# Shaping an antibody against ribosomal protein eL31

The target is eL31, a protein of the large ribosomal subunit of Aeropyrum pernix.

Target sequence: MPSEGTWVYVVNLRRVYWGRRTRRAIRAVRMVREFVRRHTKADEVVIDNELNNYIWSRSREKPPARVKIIVSIREEEPEEGGERIRKAVVRLAGRKLRPGRYKG

The binding site spans a helix, neighbouring strands and a loop rich in basic residues. The binder is an antibody Fv, numbered sequentially along each chain.

Starting design: VH: QVQLQQSGPRLVRPSQTLSLTCAISGDSVSSDSAAWSWIRQSPSRGLEWLGRTYYRSDWYNDYAVSVKSRITVNPDTSRNQFTLQLNSVTPEDTALYYCARHDYDYFGYYFDYWGQGTLVTVSS VL: QSALTQPASVSGSPGQSITISCTGTSSDVGGWNYVSWYQQHPDKAPKVLLYEVSNRPSGVSSRFSGSKSGNTASLTISGLQAEDQADYHCSSYTYDSTWVFGGGTKLTVL

Predicted starting complex, target first:
């Protein structure tokens, strides 16, 4: 896994429909966060408002079945002199962007 | 080709509400591949992004913290335009106001089309 | 003042190269790769020169190039021409899902 870069993924969110209806959108956002952590090894994940709004767009019970995301990874040094932190920032991708790596 | 046409100059008194309109041609305000912003420019602050409206299964807004308590940006789908309302204006709101589009379909995420600008003067 | 720091002015002679800096924070320039640069001639709306740090839209001269290191982005104009005399603005997306701009840099071609 490169230390920094930008990737486009499609995240399947259909599993949130297997659980309680009232928590589907919350679980959908959690699934995106966990997907990003798993695929990028990020320590922190920042979800853009536009992506969050899209997931919640109709109700907490009707998140989209799939979502295309852009994930940008960077490493930063904490102010306190600890280890470097891998941070992922995630936004909603446009329909025409294809999944894959875009920048190293 | 996308074009953004803004309303003409405004003179507004302090404490009143500023209202501006941006008409769109060559695209739809309800396009799920675009977002529609207001940006202002003054000698003291330069360019300052104020807020946006966009359609993603429903209508949403994001606003700059500095104006969040006073700003509303609304679409008008029947006239294919969007508006800025800024309440309780002061002379510090005097600026050249631009509307702008950013394209969502491409990786770019920048303001690709701008209106011509509307000069707003807030003065007693 | 502006959220991003740019020099107020720069100058150069025709044919030279100049660089304009844009310094922000880890939650904007350093956090996202959505840094863009705009050229603005007098009485005109800004026009994009670069997006995503270094990409040129169609129609923008290859004399304009960009880079970023840490929290500082840079615009370089090579082969300076009289037409390049304008104001230059940087912008960045932020972790708060907002946009911020630099204060602008007036370029004078001598």

All structures and outcomes here are computed from models of the interface, not measured.

## The target's strands and the loops facing them

Q: Would a mutant with heavy-chain Y106S and light-chain G31S lose grip on the target?

A: No, its predicted grip stays about the same. Heavy-chain Tyr106 only grazes the target, and serine makes no steady contact, while light-chain position 31 remains marginal. The starting design stays the current lead.

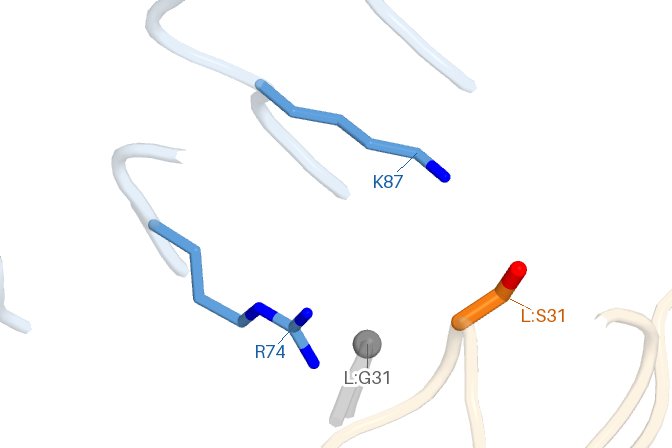
Light-chain G31S near target Arg74 and Lys87, with the old side chain gray, the new one orange and target residues blue. Each close-up shows one of several predicted models, with close polar atoms joined by dashes; the discussion ignores those that don't recur across predictions.

Q: Do heavy-chain Y106S and light-chain N33D make a weaker or stronger partner?

A: Weaker, the prediction suggests, so neither is kept. Light-chain Asp33 forms a salt bridge to target Arg74 where asparagine had no steady contact, but heavy-chain Ser106 only brushes the target, and heavy-chain Tyr60 stops packing against target Ser57. A new charge pair does not guarantee a gain.

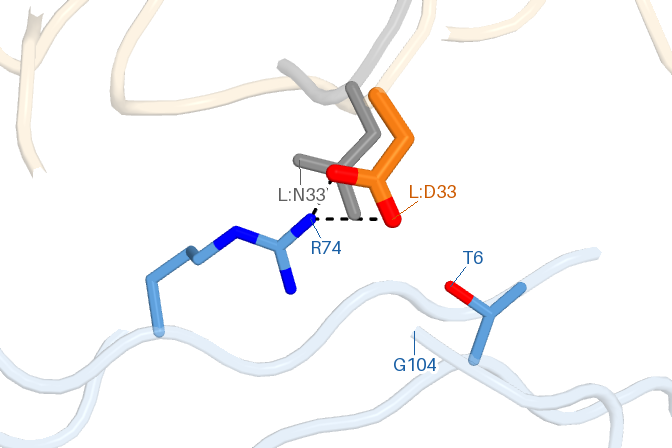
Light-chain N33D with target Thr6, Arg74 and Gly104.

Q: How do heavy-chain Y106L and light-chain N33D/S36T/E52Y affect recognition?

A: Predicted recognition improves, and this mutant becomes the current lead. Heavy-chain Leu106 settles against target Thr6, Ile70, Leu97 and Tyr102, a largely nonpolar patch, partly replacing heavy-chain Phe107 there. Light-chain Asp33 again pairs with target Arg74, light-chain Tyr52 newly reaches target Gly104, and light-chain Thr36 stays out of contact. Better packing may explain the gain, but no edit can be credited individually.

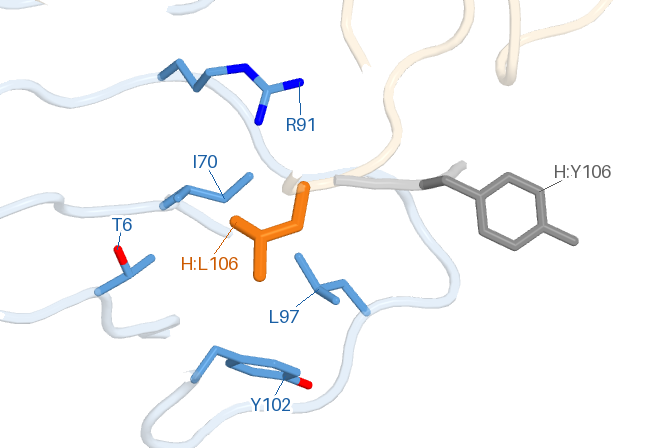
Heavy-chain Y106L, the old binder overlaid on the new pose, with target Thr6, Ile70, Leu97 and Tyr102.

## Around target Glu50 and Arg91

Q: What is the expected effect of heavy-chain R56I and light-chain G30W/G31N on binding?

A: Little change is expected, so the current lead stands. Heavy-chain Ile56 trades arginine's salt bridge to target Glu50 for packing along the helix, perhaps an even exchange, and the pose shifts. Light-chain Trp30 keeps glycine's backbone hydrogen bond to target Arg74, while light-chain Asn31 stays peripheral.

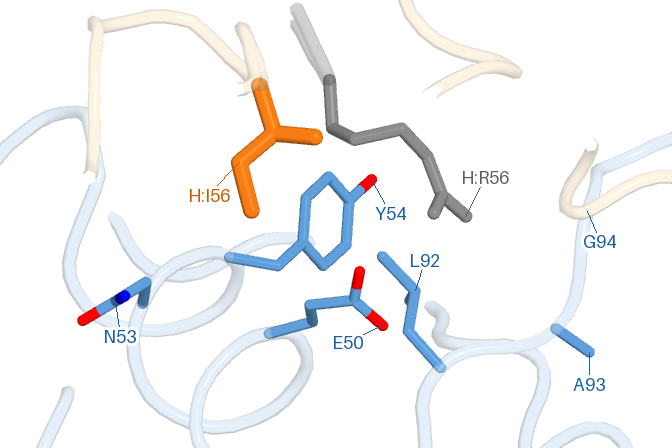
Heavy-chain R56I with target Glu50, Asn53, Tyr54 and Leu92.

Q: Would heavy-chain Y104H with light-chain G31E loosen the binder's grip?

A: Yes, its predicted grip loosens, and both edits are dropped. Heavy-chain His104 keeps tyrosine's hydrogen bond and packing with target Glu50, and light-chain Glu31 now rests against target Val46. The cost may be indirect: heavy-chain Arg56 loses its salt bridge, and light-chain Tyr95 leaves target Val89.

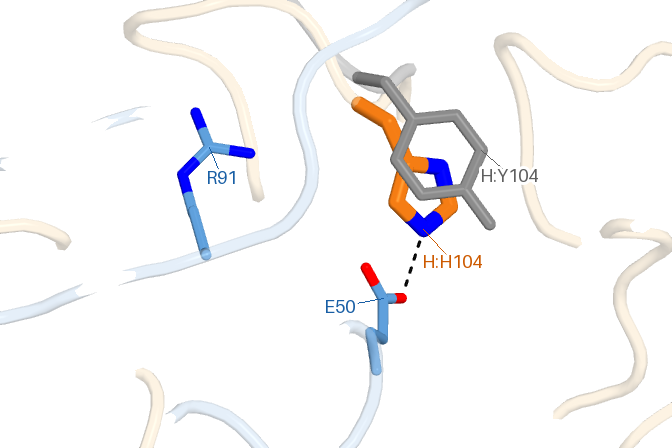
Heavy-chain Y104H with target Glu50 and Arg91.

Q: Is the mutant with heavy-chain D58K/H102Q/L106S and light-chain D96S a weaker or stronger partner?

A: Slightly stronger in the prediction, and it becomes the current lead. Heavy-chain Ser106 gives up leucine's packing but hydrogen-bonds through its backbone to target Arg91, while heavy-chain Tyr104 and Asp105 gain bonds to the backbone of target Gly94 and Lys96. Heavy-chain position 58 remains marginal, heavy-chain 102 stays out of contact, and light-chain 96 loses a backbone bond to target Asn49. CDR-H3 may sit better, though the responsible edit is unclear.

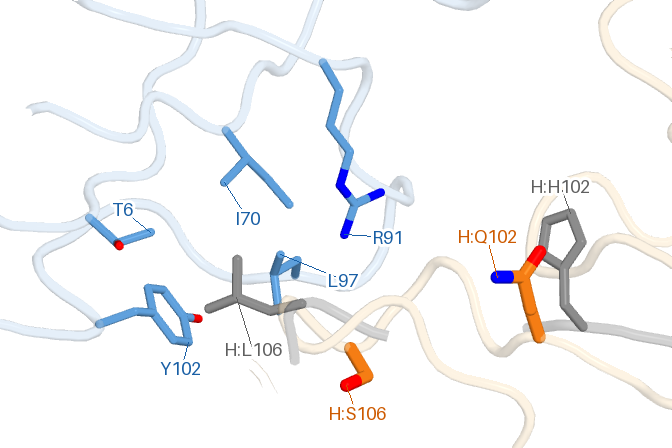
Heavy-chain H102Q/L106S with target Thr6, Ile70, Arg91, Leu97 and Tyr102.

## Polar contacts across the site

Q: What does light-chain S54Q/S97N do to recognition?

A: Modelled recognition looks essentially the same, and the edits are not kept. Light-chain Gln54 leans on target Lys103 where serine made a hydrogen bond. Light-chain Asn97 preserves the bond to target Asp48, suggesting that either small polar side chain can serve.

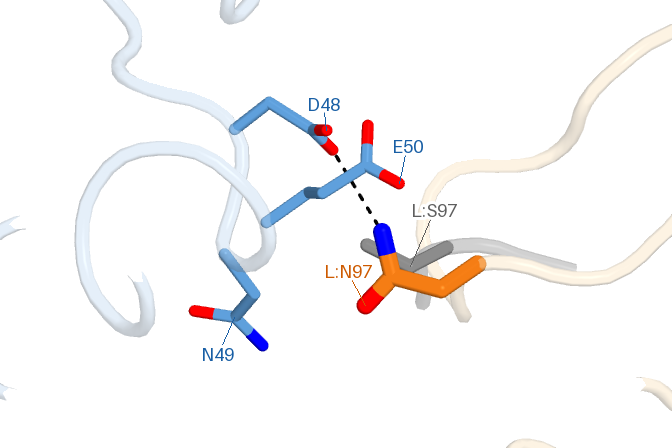
Light-chain S97N with target Asp48, Asn49 and Glu50.

Q: In short, what should heavy-chain Q102Y do to binding?

A: It is expected to have little effect, so glutamine stays. Tyrosine reaches target Glu50 with a hydrogen bond that glutamine lacks, but heavy-chain Tyr109 loses its own bond to that residue. Light-chain links to target Arg74 and Arg91 also lapse, so gains and losses may cancel.

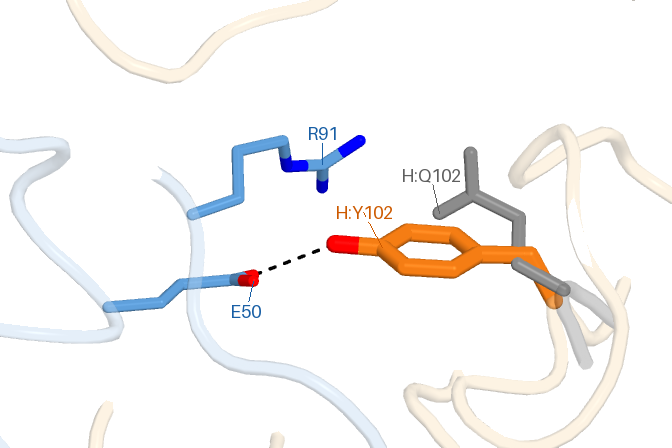
Heavy-chain Q102Y with target Glu50 and Arg91.

Q: If heavy-chain K58S and light-chain S26N were made, would the binder lose grip?

A: Yes, its computed grip loosens, and the current lead is unchanged. Heavy-chain position 58 only skims target Ser57 either way, and light-chain Asn26 just reaches target Glu76. These contacts do not explain the result, although backbone hydrogen bonds to target Gly94 and Arg74 disappear elsewhere.

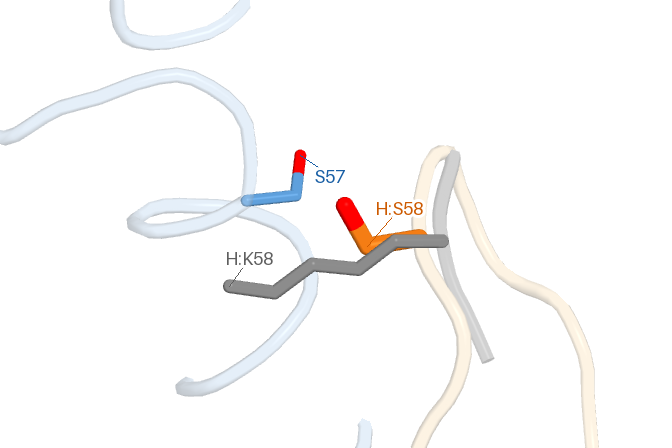
Heavy-chain K58S with target Ser57.

## The heavy-chain loops, the helix and the basic loop

Q: Does heavy-chain R56Y/Y109W make a weaker or stronger partner?

A: Stronger, by prediction, and this mutant becomes the current lead. Heavy-chain Tyr56 gives up the salt bridge to target Glu50, lies against target Tyr54, Leu92 and Arg95, and bonds to the backbone of target Ala93. Heavy-chain Trp109 loses tyrosine's hydrogen bond to target Glu50 but still packs against target Arg91, whose charged group may suit a broader ring. This mutant alone cannot separate the edits.

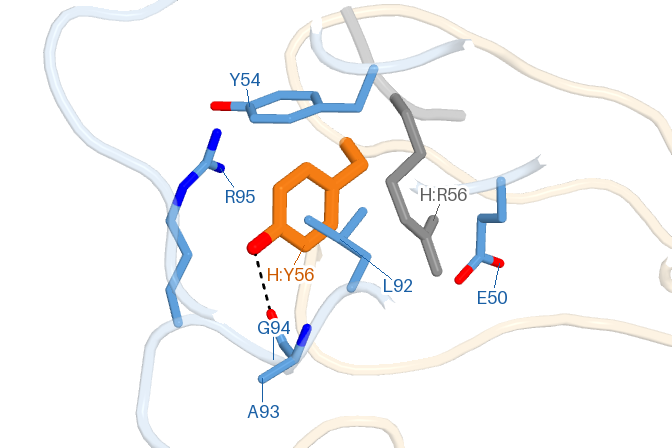
Heavy-chain R56Y with target Glu50, Tyr54, Leu92, Ala93 and Arg95.

Q: How does recognition respond to heavy-chain S31E/R101K?

A: It looks about the same in the model, so neither edit is kept. Neither position holds a steady target contact before or after.

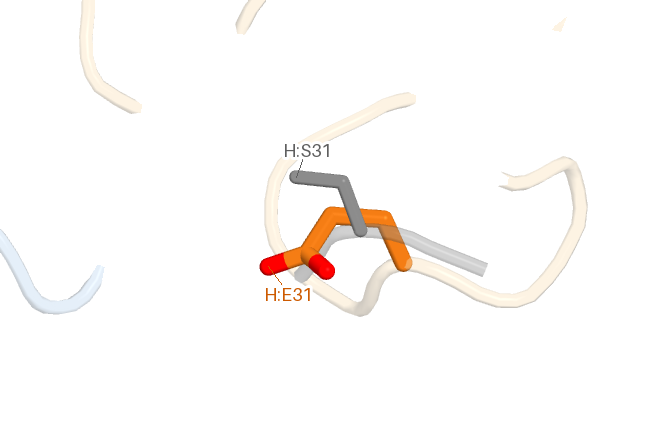
Heavy-chain S31E, with no target residue near enough to draw.

Q: What effect on binding is expected from heavy-chain Y56R/S57D/R101K?

A: Essentially none is expected, and the current lead stands. Heavy-chain Arg56 keeps the packing against target Tyr54 and Leu92, but loses tyrosine's other contacts without pairing with target Glu50. Heavy-chain Asp57 swaps a hydrogen bond to target Arg95 for a salt bridge to target Arg58, while heavy-chain Lys101 stays out of contact.

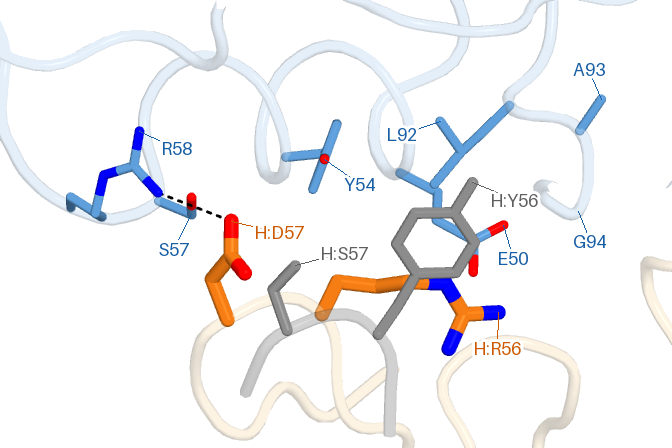
Heavy-chain Y56R/S57D with target Glu50, Tyr54, Arg58 and Leu92.

Q: Would heavy-chain Q102H/Y113S with light-chain T94A cost the binder any grip?

A: No, predicted grip is about level, and the edits are left behind. None of these positions steadily touches the target with either side chain.

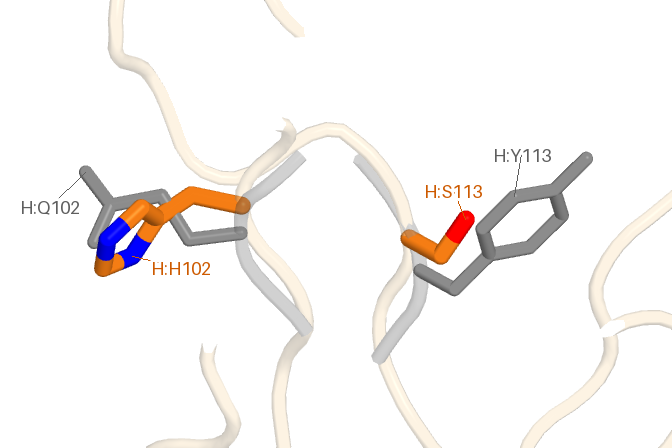
Heavy-chain Q102H/Y113S, with no target residue within drawing range.

Q: Is the heavy-chain S31E/Y56R mutant a weaker or stronger partner?

A: Apparently neither, as modelled, so the current lead stays. Heavy-chain Glu31 comes just within reach of target Lys96. Of tyrosine's contacts, heavy-chain Arg56 retains only target Tyr54, and it forms no salt bridge.

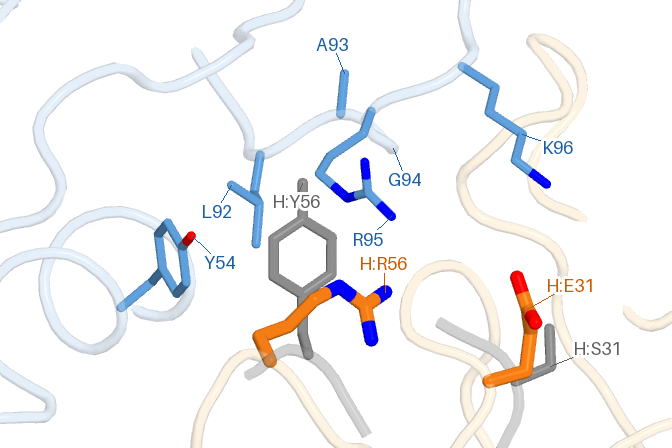
Heavy-chain S31E/Y56R with target Tyr54, Leu92, Arg95 and Lys96.

Q: How does heavy-chain S31E alone affect recognition?

A: Predicted recognition is essentially unchanged, and serine stays. Glutamate forms a salt bridge to target Lys96 where serine had no steady contact. Such a pairing may barely repay the cost of drawing both charges away from water.

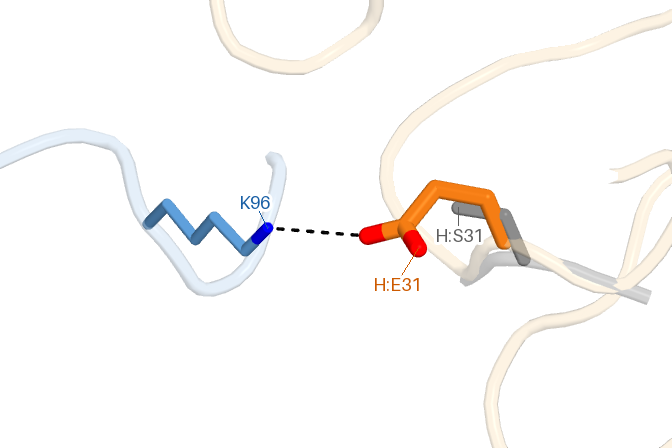
Heavy-chain S31E with target Lys96.

Q: What is the expected effect of heavy-chain Y56R alone?

A: It is expected to enhance binding, and this mutant becomes the current lead. Heavy-chain Arg56 gives up tyrosine's contacts with target Ala93 and Arg95, but keeps target Tyr54 and Leu92 and restores the salt bridge to target Glu50. That bridge is absent from the earlier Y56R mutants, which may explain their level outcomes. The reversal also leaves heavy-chain Y109W as the only change from the design before R56Y/Y109W, so tryptophan earns credit for that net gain.

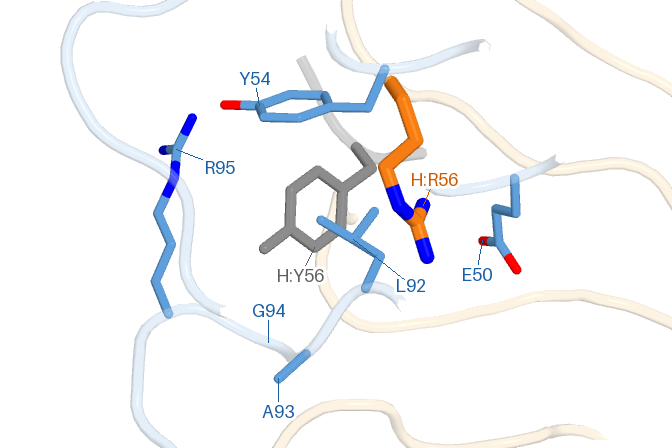
Heavy-chain Y56R with target Glu50, Tyr54, Leu92 and Arg95.

## The whole interface

This last mutant is the best overall, predicted to be far better than the start, with a confidently modelled interface. It carries heavy-chain D58K/H102Q/Y106S/Y109W and light-chain N33D/S36T/E52Y/D96S.

Final design: VH: QVQLQQSGPRLVRPSQTLSLTCAISGDSVSSDSAAWSWIRQSPSRGLEWLGRTYYRSKWYNDYAVSVKSRITVNPDTSRNQFTLQLNSVTPEDTALYYCARQDYDSFGWYFDYWGQGTLVTVSS VL: QSALTQPASVSGSPGQSITISCTGTSSDVGGWDYVTWYQQHPDKAPKVLLYYVSNRPSGVSSRFSGSKSGNTASLTISGLQAEDQADYHCSSYTYSSTWVFGGGTKLTVL

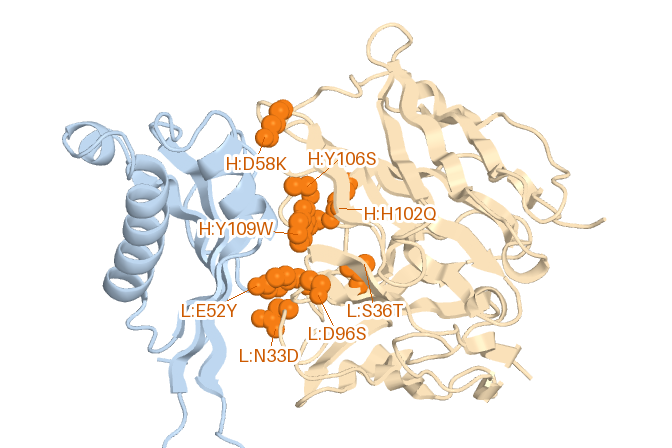
The final complex, with the target pale blue, the binder pale orange and side chains that differ from the start as orange spheres.

The predictions favor aromatic side chains around target Arg91, especially heavy-chain Trp109, joined by light-chain Trp32 and Tyr34. At target Glu50, they favor heavy-chain Arg56 placed to both pair and pack, alongside heavy-chain Tyr54 and Tyr104. Heavy-chain Tyr60 lies along the helix, heavy-chain Asp32 and Asp105 engage the basic loop, and heavy-chain Phe107 covers the nonpolar patch, beside which position 106 can be small.

The favored design also offers target Asp48 hydrogen-bond donors at light-chain 93 and 97, target Arg74 an acid at light-chain 33, and target Thr6 a tyrosine at light-chain 52, though their separate contributions are untested.

The combinations to avoid are heavy-chain Y104H with light-chain G31E, heavy-chain K58S with light-chain S26N, and heavy-chain Y106S with light-chain N33D in the otherwise unedited binder. The predictions give little reward for simply adding a salt bridge or hydrogen bond, so judge each new contact together with what its neighbours lose.